Designing a nanobody against an ArsR-type helix-turn-helix protein

The target is an HTH ArsR-type domain-containing protein from Alphaproteobacteria.

Target sequence: MQKLFKALASEPRRRILSYLAAEPLTVGEIADNFEMTLPSISRHLALLKEAGLVREQKRGQYVLYSLAKERLADQLYEFLAPFCPDAQRITDERGRKGGRSKARALN

Starting nanobody (VHH) sequence: EVQLVESGGGLVQAGGSLRLSCAASGFTSSPPYMYWYRQAPGKEREWVAAIAKGGRTYYADSVKGRFTISRDNSKNTVYLQMNSLKPEDTAVYYCNVLNYDSDGNLVDYWGQGTQVTVSS

The two are predicted to dock like this:
């Protein structure tokens, strides 16, 4: 969780994430969008990868970066869930259709 | 539903040319990368070329200078111009698109392939 917030605290890193949300990109393609140097973009990508927010894979002769959308969503959901306790708690207590009613009916 | 349809394959003599096309449909926006792969009988599928949405191109060493990849983003179509064809270029050529699916996972989509046969 701390790595997530450190990663998101940087405006350049949030912009990198927004570009990767639309499409996977190489480091050169990312750098082209920022007027930043390749070493600077590479450092931001390393921090994002350490936080688990991006993945890399080799495609042909190149390394492609992609957003780990499921991990970002899961981490943000886990952070936000305590701030919406009524909706989460009500859903959990009732289950989908059968919490307390099912127990009473069976007795 | 995502579909990739290759066309343009056929029989050609060595030194000849062919132009392959692949129409991609079912995507809401232009795919970020479109690829050509090929597979000769009894061999593993191998990467041939790639083109990014921004137009940057990449080639395997075995085809550099002979093959040219291009794309029309408005039609989501990728092309492979194959010149100076050799018998070793004989293979089934596959179109491949890499994109996020509706759940956000990065997925490879494949066409059914088009046969290219180069006679000596």
């Amino acid at each position: 969780m701390q790595k997530l917030f450190k990663a998101l605290a940087s405006e350049p890193r949030r912009r990198i994430l927004s570009y990767l949300a639309a499409e996977p990109l190489t480091v050169g393609e990312i750098a082209d969008n920022f007027e930043m140097t390749l070493p600077s973009i590479s450092r931001h990508l390393a921090l994002l990868k350490e936080a688990g927010l991006v993945r890399e894979q080799k495609r042909g002769q190149y390394v492609l970066y992609s957003l780990a959308k499921e991990r970002l969503a899961d981490q943000l959901y886990e952070f936000l869930a305590p701030f919406c306790p009524d909706a989460q708690r009500i859903t959990d207590e009732r289950g989908r259709k059968g919490g307390r009613s099912k127990a009473r009916a069976l007795n | 539903e995502v579909q990739l349809v290759e066309s343009g394959g056929g029989l050609v003599q060595a030194g000849g040319s062919l132009r392959l096309s692949c129409a991609a449909s079912g995507f809401t926006s232009s795919p970020p990368y479109m690829y050509w792969y090929r597979q000769a009988p009894g061999k593993e599928r191998e990467w041939v070329a790639a083109i990014a949405k921004g137009g940057r191109t990449y080639y395997a060493d075995s085809v550099k200078g002979r093959f040219t990849i291009s794309r029309d983003n408005s039609k989501n179509t990728v092309y492979l111009q194959m010149n100076s064809l050799k018998p070793e270029d004989t293979a089934v050529y596959y179109c491949n698109v890499l994109n996020y699916d509706s759940d956000g996972n990065l997925v490879d989509y494949w066409g059914q392939g088009t046969q290219v046969t180069v006679s000596s």

The site on the target spans a helix-and-loop stretch from L20 to D32 and a pair of strands with their connecting turn, from Q57 to L67. Residues are numbered sequentially along each chain, not by an antibody scheme. All structures and binding outcomes here come from computation, not from measurement. Each round mutates the running best, initially the starting nanobody, and is compared with it.

Q: In round 1, what do Y100F and G104S, both in CDR3, do?

A: Predicted affinity falls, and the pair is dropped. Binder Y100 hydrogen-bonds to the backbone of target L20 and L67, while binder G104 only grazes target K69. Phenylalanine keeps the ring but lacks the hydroxyl, a likely cost, though the variant cannot be placed reliably and serine may contribute.

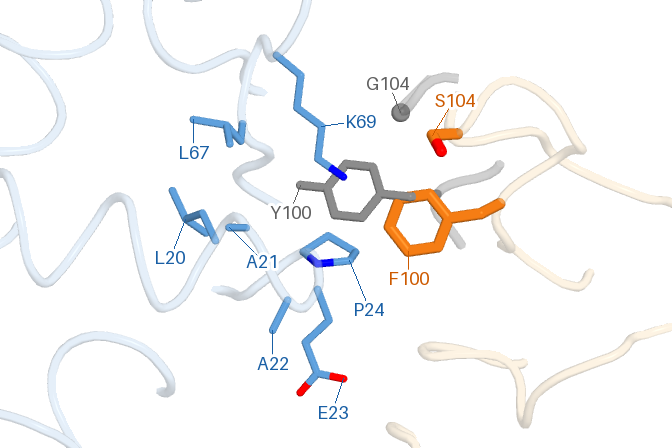
Y100F and G104S near target L20, L67 and K69, with old side chains gray, new ones orange and target residues blue. Dashes in these pictures mark polar contacts in a single prediction; the text counts only contacts that most of the models share.

Q: How do the CDR3 mutations L98Q and Y100L fare in round 2?

A: Predicted affinity falls sharply, so neither is kept. Binder L98 rests against target R59, and binder Y100 lies along target A22, E23 and P24. No dependable binding geometry emerges, but a more polar residue at 98 and the loss of tyrosine's ring and hydroxyl could weaken both patches.

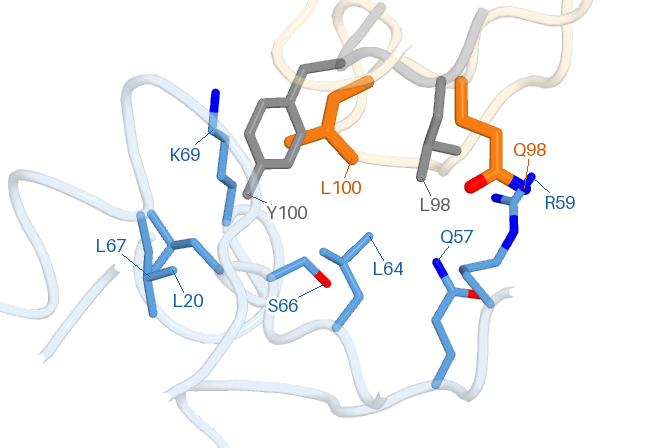
Y100L and L98Q laid onto the earlier pose, with target L20, R59 and L67.

Q: Round 3 brings G104E and D108Y to CDR3. What follows?

A: A large fall in predicted affinity rules them out. Binder D108 forms a salt bridge with target R59, which neutral tyrosine cannot replace. Glutamate may also restrict the loop where glycine allows flexibility, although the modelled complex is too uncertain to confirm either idea.

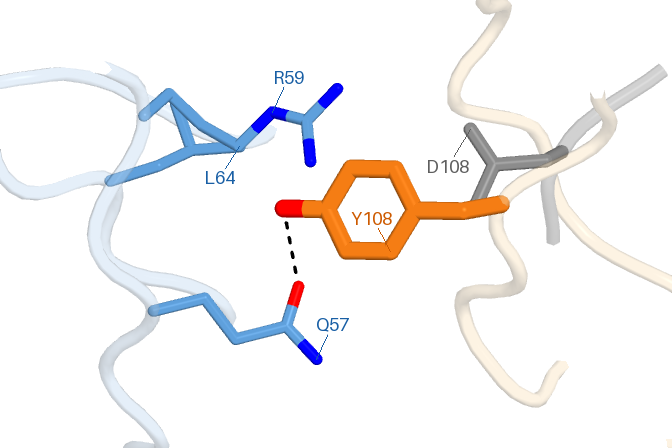
D108Y beside target Q57, R59 and L64.

Q: What comes of A52V and Y58P in CDR2 in round 4?

A: Predicted affinity falls, and the running best stands. Binder A52 sits at the fringe of target E29, and binder Y58 leans on target Y62. Proline removes that ring and may distort the backbone, but the variant has no trustworthy placement to check this against.

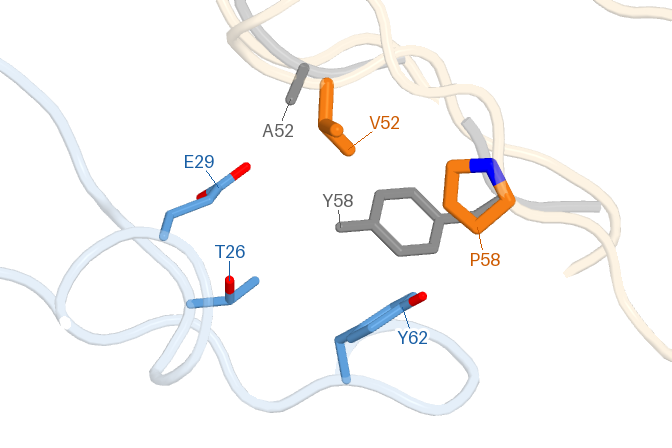
Y58P and A52V with target T26, E29 and Y62.

Q: Round 5 pairs P32R in CDR1 with D108Q in CDR3. Which way does the prediction move?

A: Predicted affinity falls steeply, and both are discarded. Binder P32 nestles against target E23 and P24, where arginine is much bulkier. Glutamine removes the charge that pairs with target R59. Either could be responsible, and the new interface is unresolved.

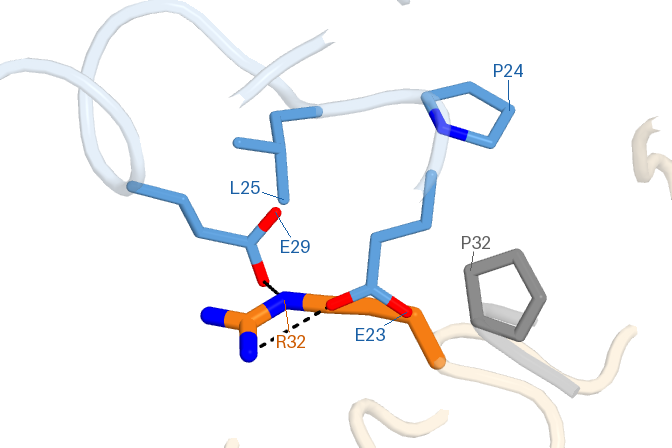
P32R near target E23, P24 and E29.

Q: What happens in round 6 with Y33L in CDR1 and L98K in CDR3?

A: Predicted affinity falls a long way, so the start is retained. Binder Y33 hydrogen-bonds to target E29 and touches target L64; leucine cannot make that bond. Lysine would put a positive charge beside target R59. Repulsion is plausible, though the model settles on no convincing complex.

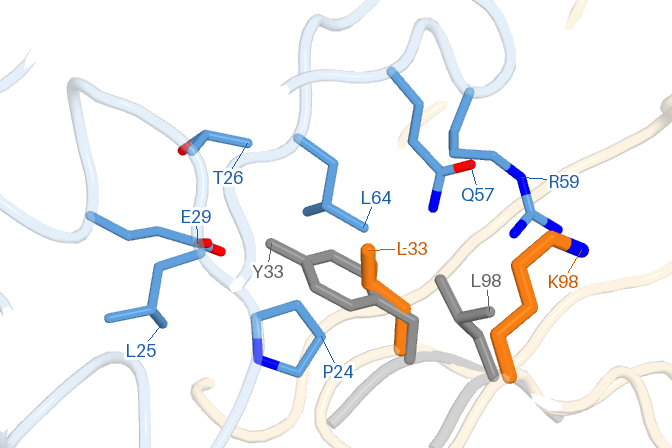
Y33L and L98K laid onto the earlier pose, with target E29, R59 and L64.

Q: In round 7, how do N96V and L98R in CDR3 perform?

A: The pair is rejected after a sharp fall in predicted affinity. Binder N96 hydrogen-bonds to target R59, which binder L98 also contacts. Valine gives up the bonding group and arginine brings a like charge, probably a poor welcome for R59. The variant's position remains uncertain.

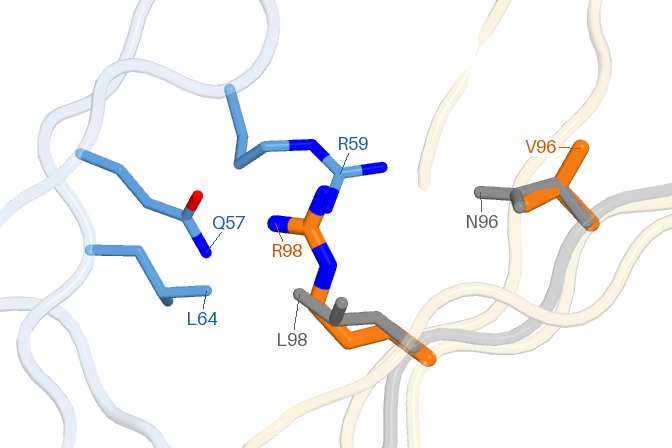
L98R and N96V laid onto the earlier pose, with target Q57, R59 and L64.

Q: Round 8 combines A52F in CDR2 with L98V in CDR3. What is the result?

A: Predicted affinity falls, and the combination is set aside. Phenylalanine may crowd the space near target E29, while valine shortens the side chain against target R59. With no reliable structure and both changed together, the cause stays open.

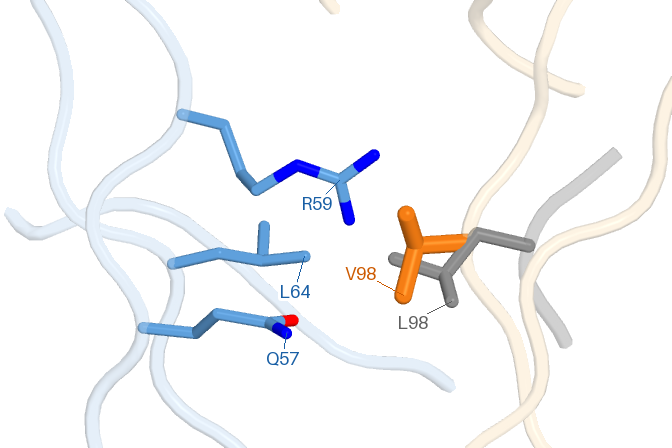
L98V beside target Q57, R59 and L64.

Q: What do Y35E in CDR1 and Y59W in CDR2 do in round 9?

A: Predicted affinity rises greatly, making this the running best. Where binder Y35 simply rests on target R59, E35 forms a salt bridge with it and hydrogen-bonds to target Y62. Binder Y33 and framework W47 also gain contact with Y62. Binder W59 loses the backbone hydrogen bond that Y59 makes to target Q61. The new charge pairing is the likelier source of the gain, but it is not tested alone.

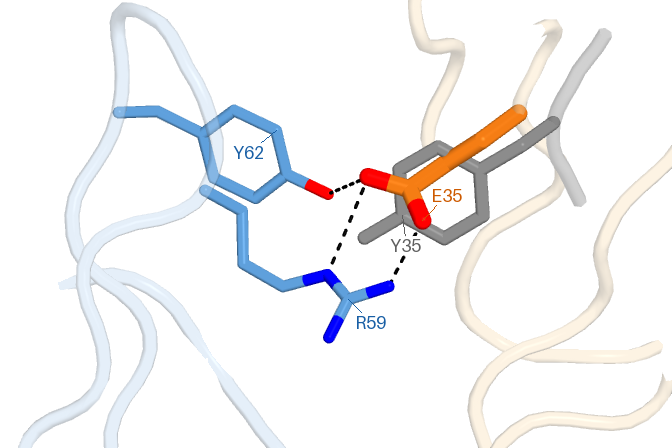
Y35E with target R59 and Y62.

Q: Round 10 introduces Y100R and D108Y in CDR3. How does the design respond?

A: Predicted affinity falls heavily, and neither is carried forward. Binder position 100 loses its hydrogen bonds to the target backbone, and 108 its salt bridge to target R59. The nanobody sits differently, with Y108 against target K49 and R71 and R100 hardly engaged. The lost contacts probably help set its orientation.

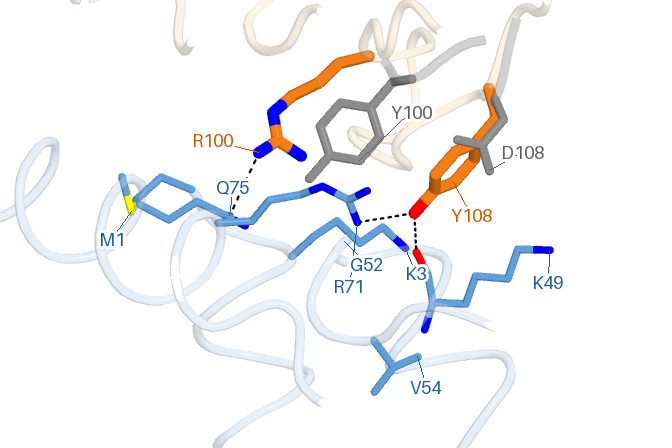
Y100R and D108Y, with the old binder laid onto the new pose near target K3, K49, R71 and Q75.

Q: What is the effect of R56M in CDR2 and N96I in CDR3 in round 11?

A: Predicted affinity rises, and both join the running best. Binder R56's salt bridge to target D32 disappears, M56 finds no lasting contact, and binder position 96 only skims target R59 before and after. Binder Y33 and L106 gain packing on target E29 and S66, respectively, but the contacts do not clearly explain the rise.

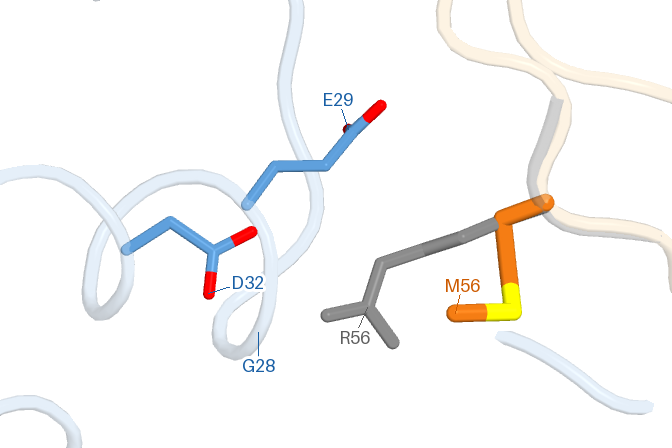
R56M near target G28, E29 and D32.

Q: Round 12 makes Y33I in CDR1 and L98V in CDR3. What happens?

A: A rise in predicted affinity makes this the running best. Binder I33 keeps contact with target L64 but lets go of E29 and Y62, while binder V98 still meets target R59. Binder A52 and M56 now lie against target E29, so the smaller side chains may let CDR2 settle closer. L98V also appears in round 8, suggesting that its partner mutation or the surrounding sequence matters.

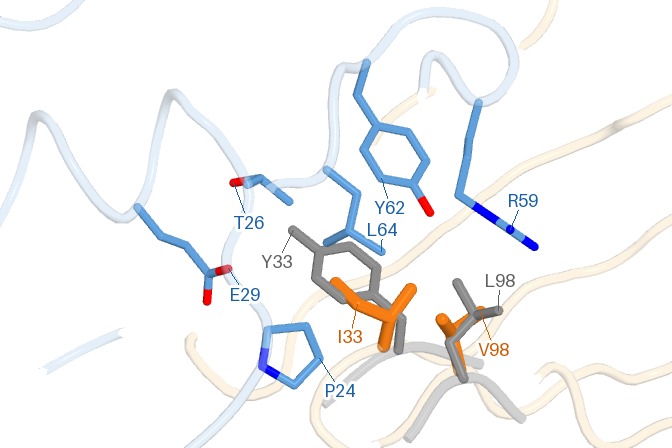
Y33I and L98V with target E29, R59, Y62 and L64.

Q: How do K53H in CDR2 and Y100T in CDR3 fare in round 13?

A: Predicted affinity falls sharply, and both are dropped. Binder H53 offers target E23 a hydrogen bond in place of lysine's salt bridge. Binder T100 touches only target P24, apparently too short for its hydroxyl to reach the backbone of L20 and L67. New backbone hydrogen bonds elsewhere do not compensate, and binder D103 nears the like charge of target E70.

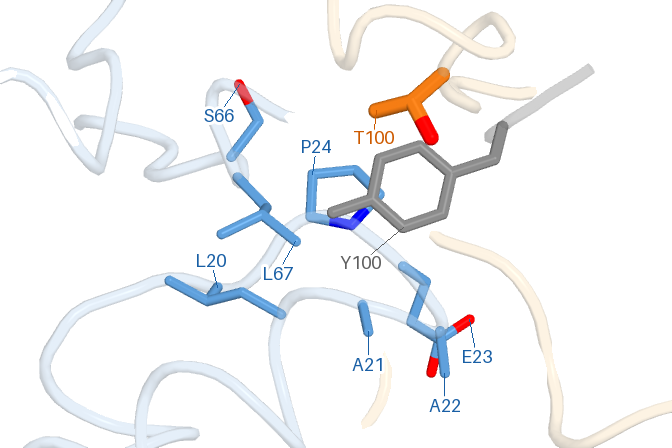
Y100T among target L20, P24, S66 and L67.

Q: In round 14, what follows from V98L and D108E in CDR3?

A: Predicted affinity is essentially unchanged, so the running best stays. Binder L98 adds contact with target L64. Binder E108 keeps the salt bridge to target R59 and adds another to R104 in the target's tail. Preserving hydrophobicity and charge seems sufficient here, and the extra contacts bring no evident benefit.

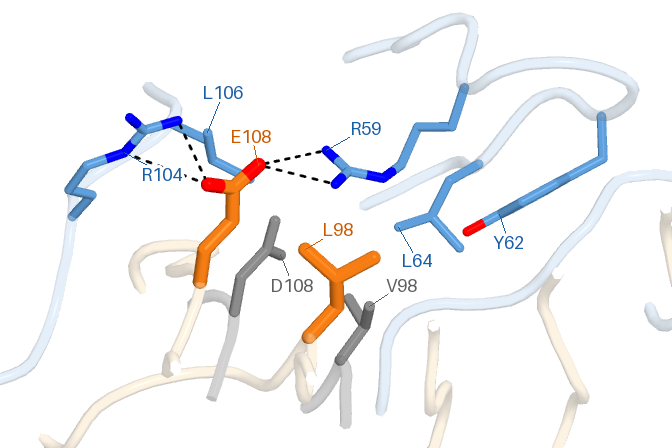
V98L and D108E with target R59, L64, R104 and L106.

Q: Round 15 tests P32Y in CDR1 and L106K in CDR3. What is the outcome?

A: Predicted affinity falls steeply, and the variant is discarded. Binder Y32 still contacts target E23 and P24. Binder K106, however, leaves leucine's patch on target P24, L64 and S66 and approaches the positive R59. Binder Y100 also loses its bond to target L20. Lost hydrophobic packing and charge repulsion are plausible causes.

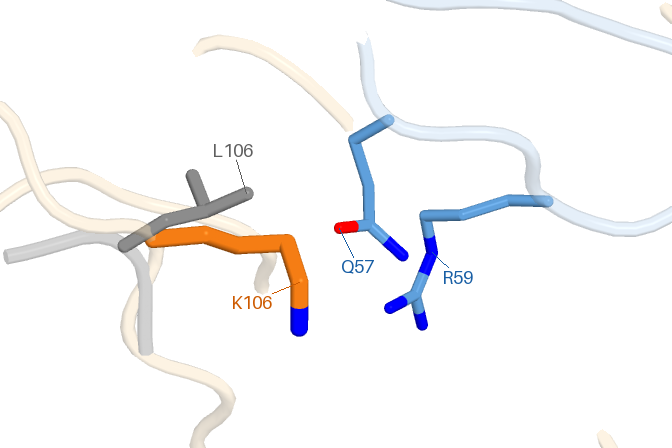
L106K near target Q57 and R59, with the old binder laid onto the new pose.

Q: What do M56N in CDR2 and L106F in CDR3 bring in round 16?

A: Predicted affinity holds about level, and neither is adopted. Binder F106 keeps leucine's contacts and extends to target R55, Q57 and Y65. Meanwhile binder N56 only brushes target G28, E29 and D32, where methionine packs, and binder Y100 loses its bond to target L20. Gains and losses may cancel.

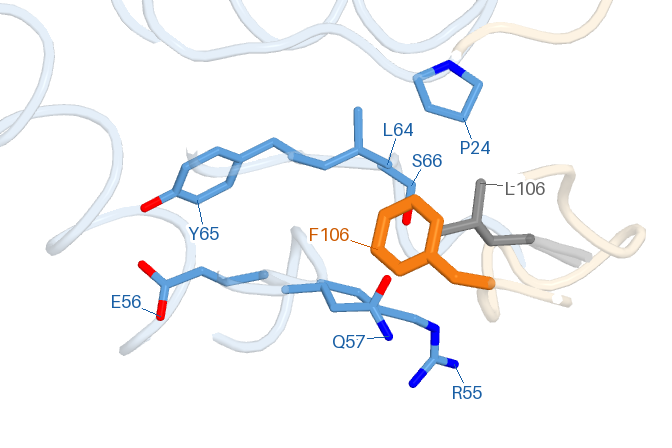
L106F with target P24, R55, Q57, L64, Y65 and S66.

Q: Round 17 joins P32R in CDR1 with Y100L in CDR3. How does it turn out?

A: Predicted affinity falls, leaving the running best in place. Binder R32 gains a salt bridge to target E23, but binder L100 retains only the contact with target P24. The new charge pair apparently cannot make up for tyrosine's hydrogen bonds and broad packing.

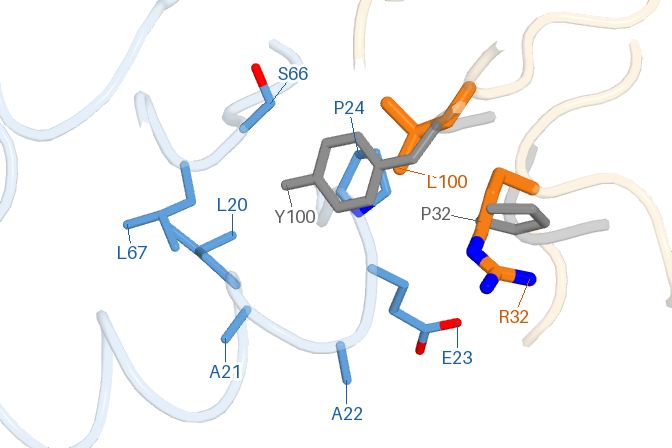
Y100L and P32R with target L20, E23, P24 and L67.

The best design overall comes from round 12 and carries Y33I, Y35E, R56M, Y59W, N96I and L98V. Its predicted affinity is far above that of the start, and its interface is modelled with confidence.

Final sequence: EVQLVESGGGLVQAGGSLRLSCAASGFTSSPPIMEWYRQAPGKEREWVAAIAKGGMTYWADSVKGRFTISRDNSKNTVYLQMNSLKPEDTAVYYCIVVNYDSDGNLVDYWGQGTQVTVSS

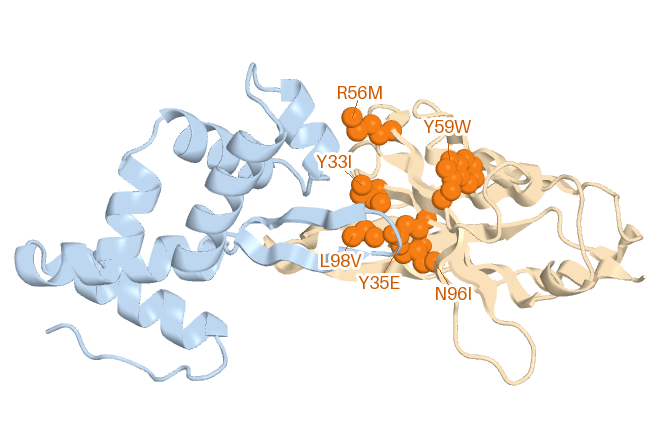
The whole final complex, with the target pale blue, the binder pale orange and side chains that differ from the start as orange spheres.

Because the mutations come in pairs, preferences at single positions are inferences. The predictions favor surrounding target R59 with acidic side chains at binder positions 35 and 108, with an aliphatic one, valine or leucine, at 98. They also favor tyrosine at binder 100, whose ring lies along target A22 to P24 while its hydroxyl reaches the backbone of L20 and L67. Every variant that replaces it has lower predicted affinity.

Around these anchors, the predictions favor a hydrophobic residue at binder 106 against target P24, L64 and S66, and accommodate isoleucine at binder 33 and methionine at 56. The best design also keeps aromatic W47 and Y58 against target Y62, compact P32 and A52 beside target E23 and E29, and K53 paired with target E23. The changes to avoid, by these predictions, are a positive charge at binder 98 or 106 near target R59, loss of the acid at 108, and giving up Y100 for contacts elsewhere.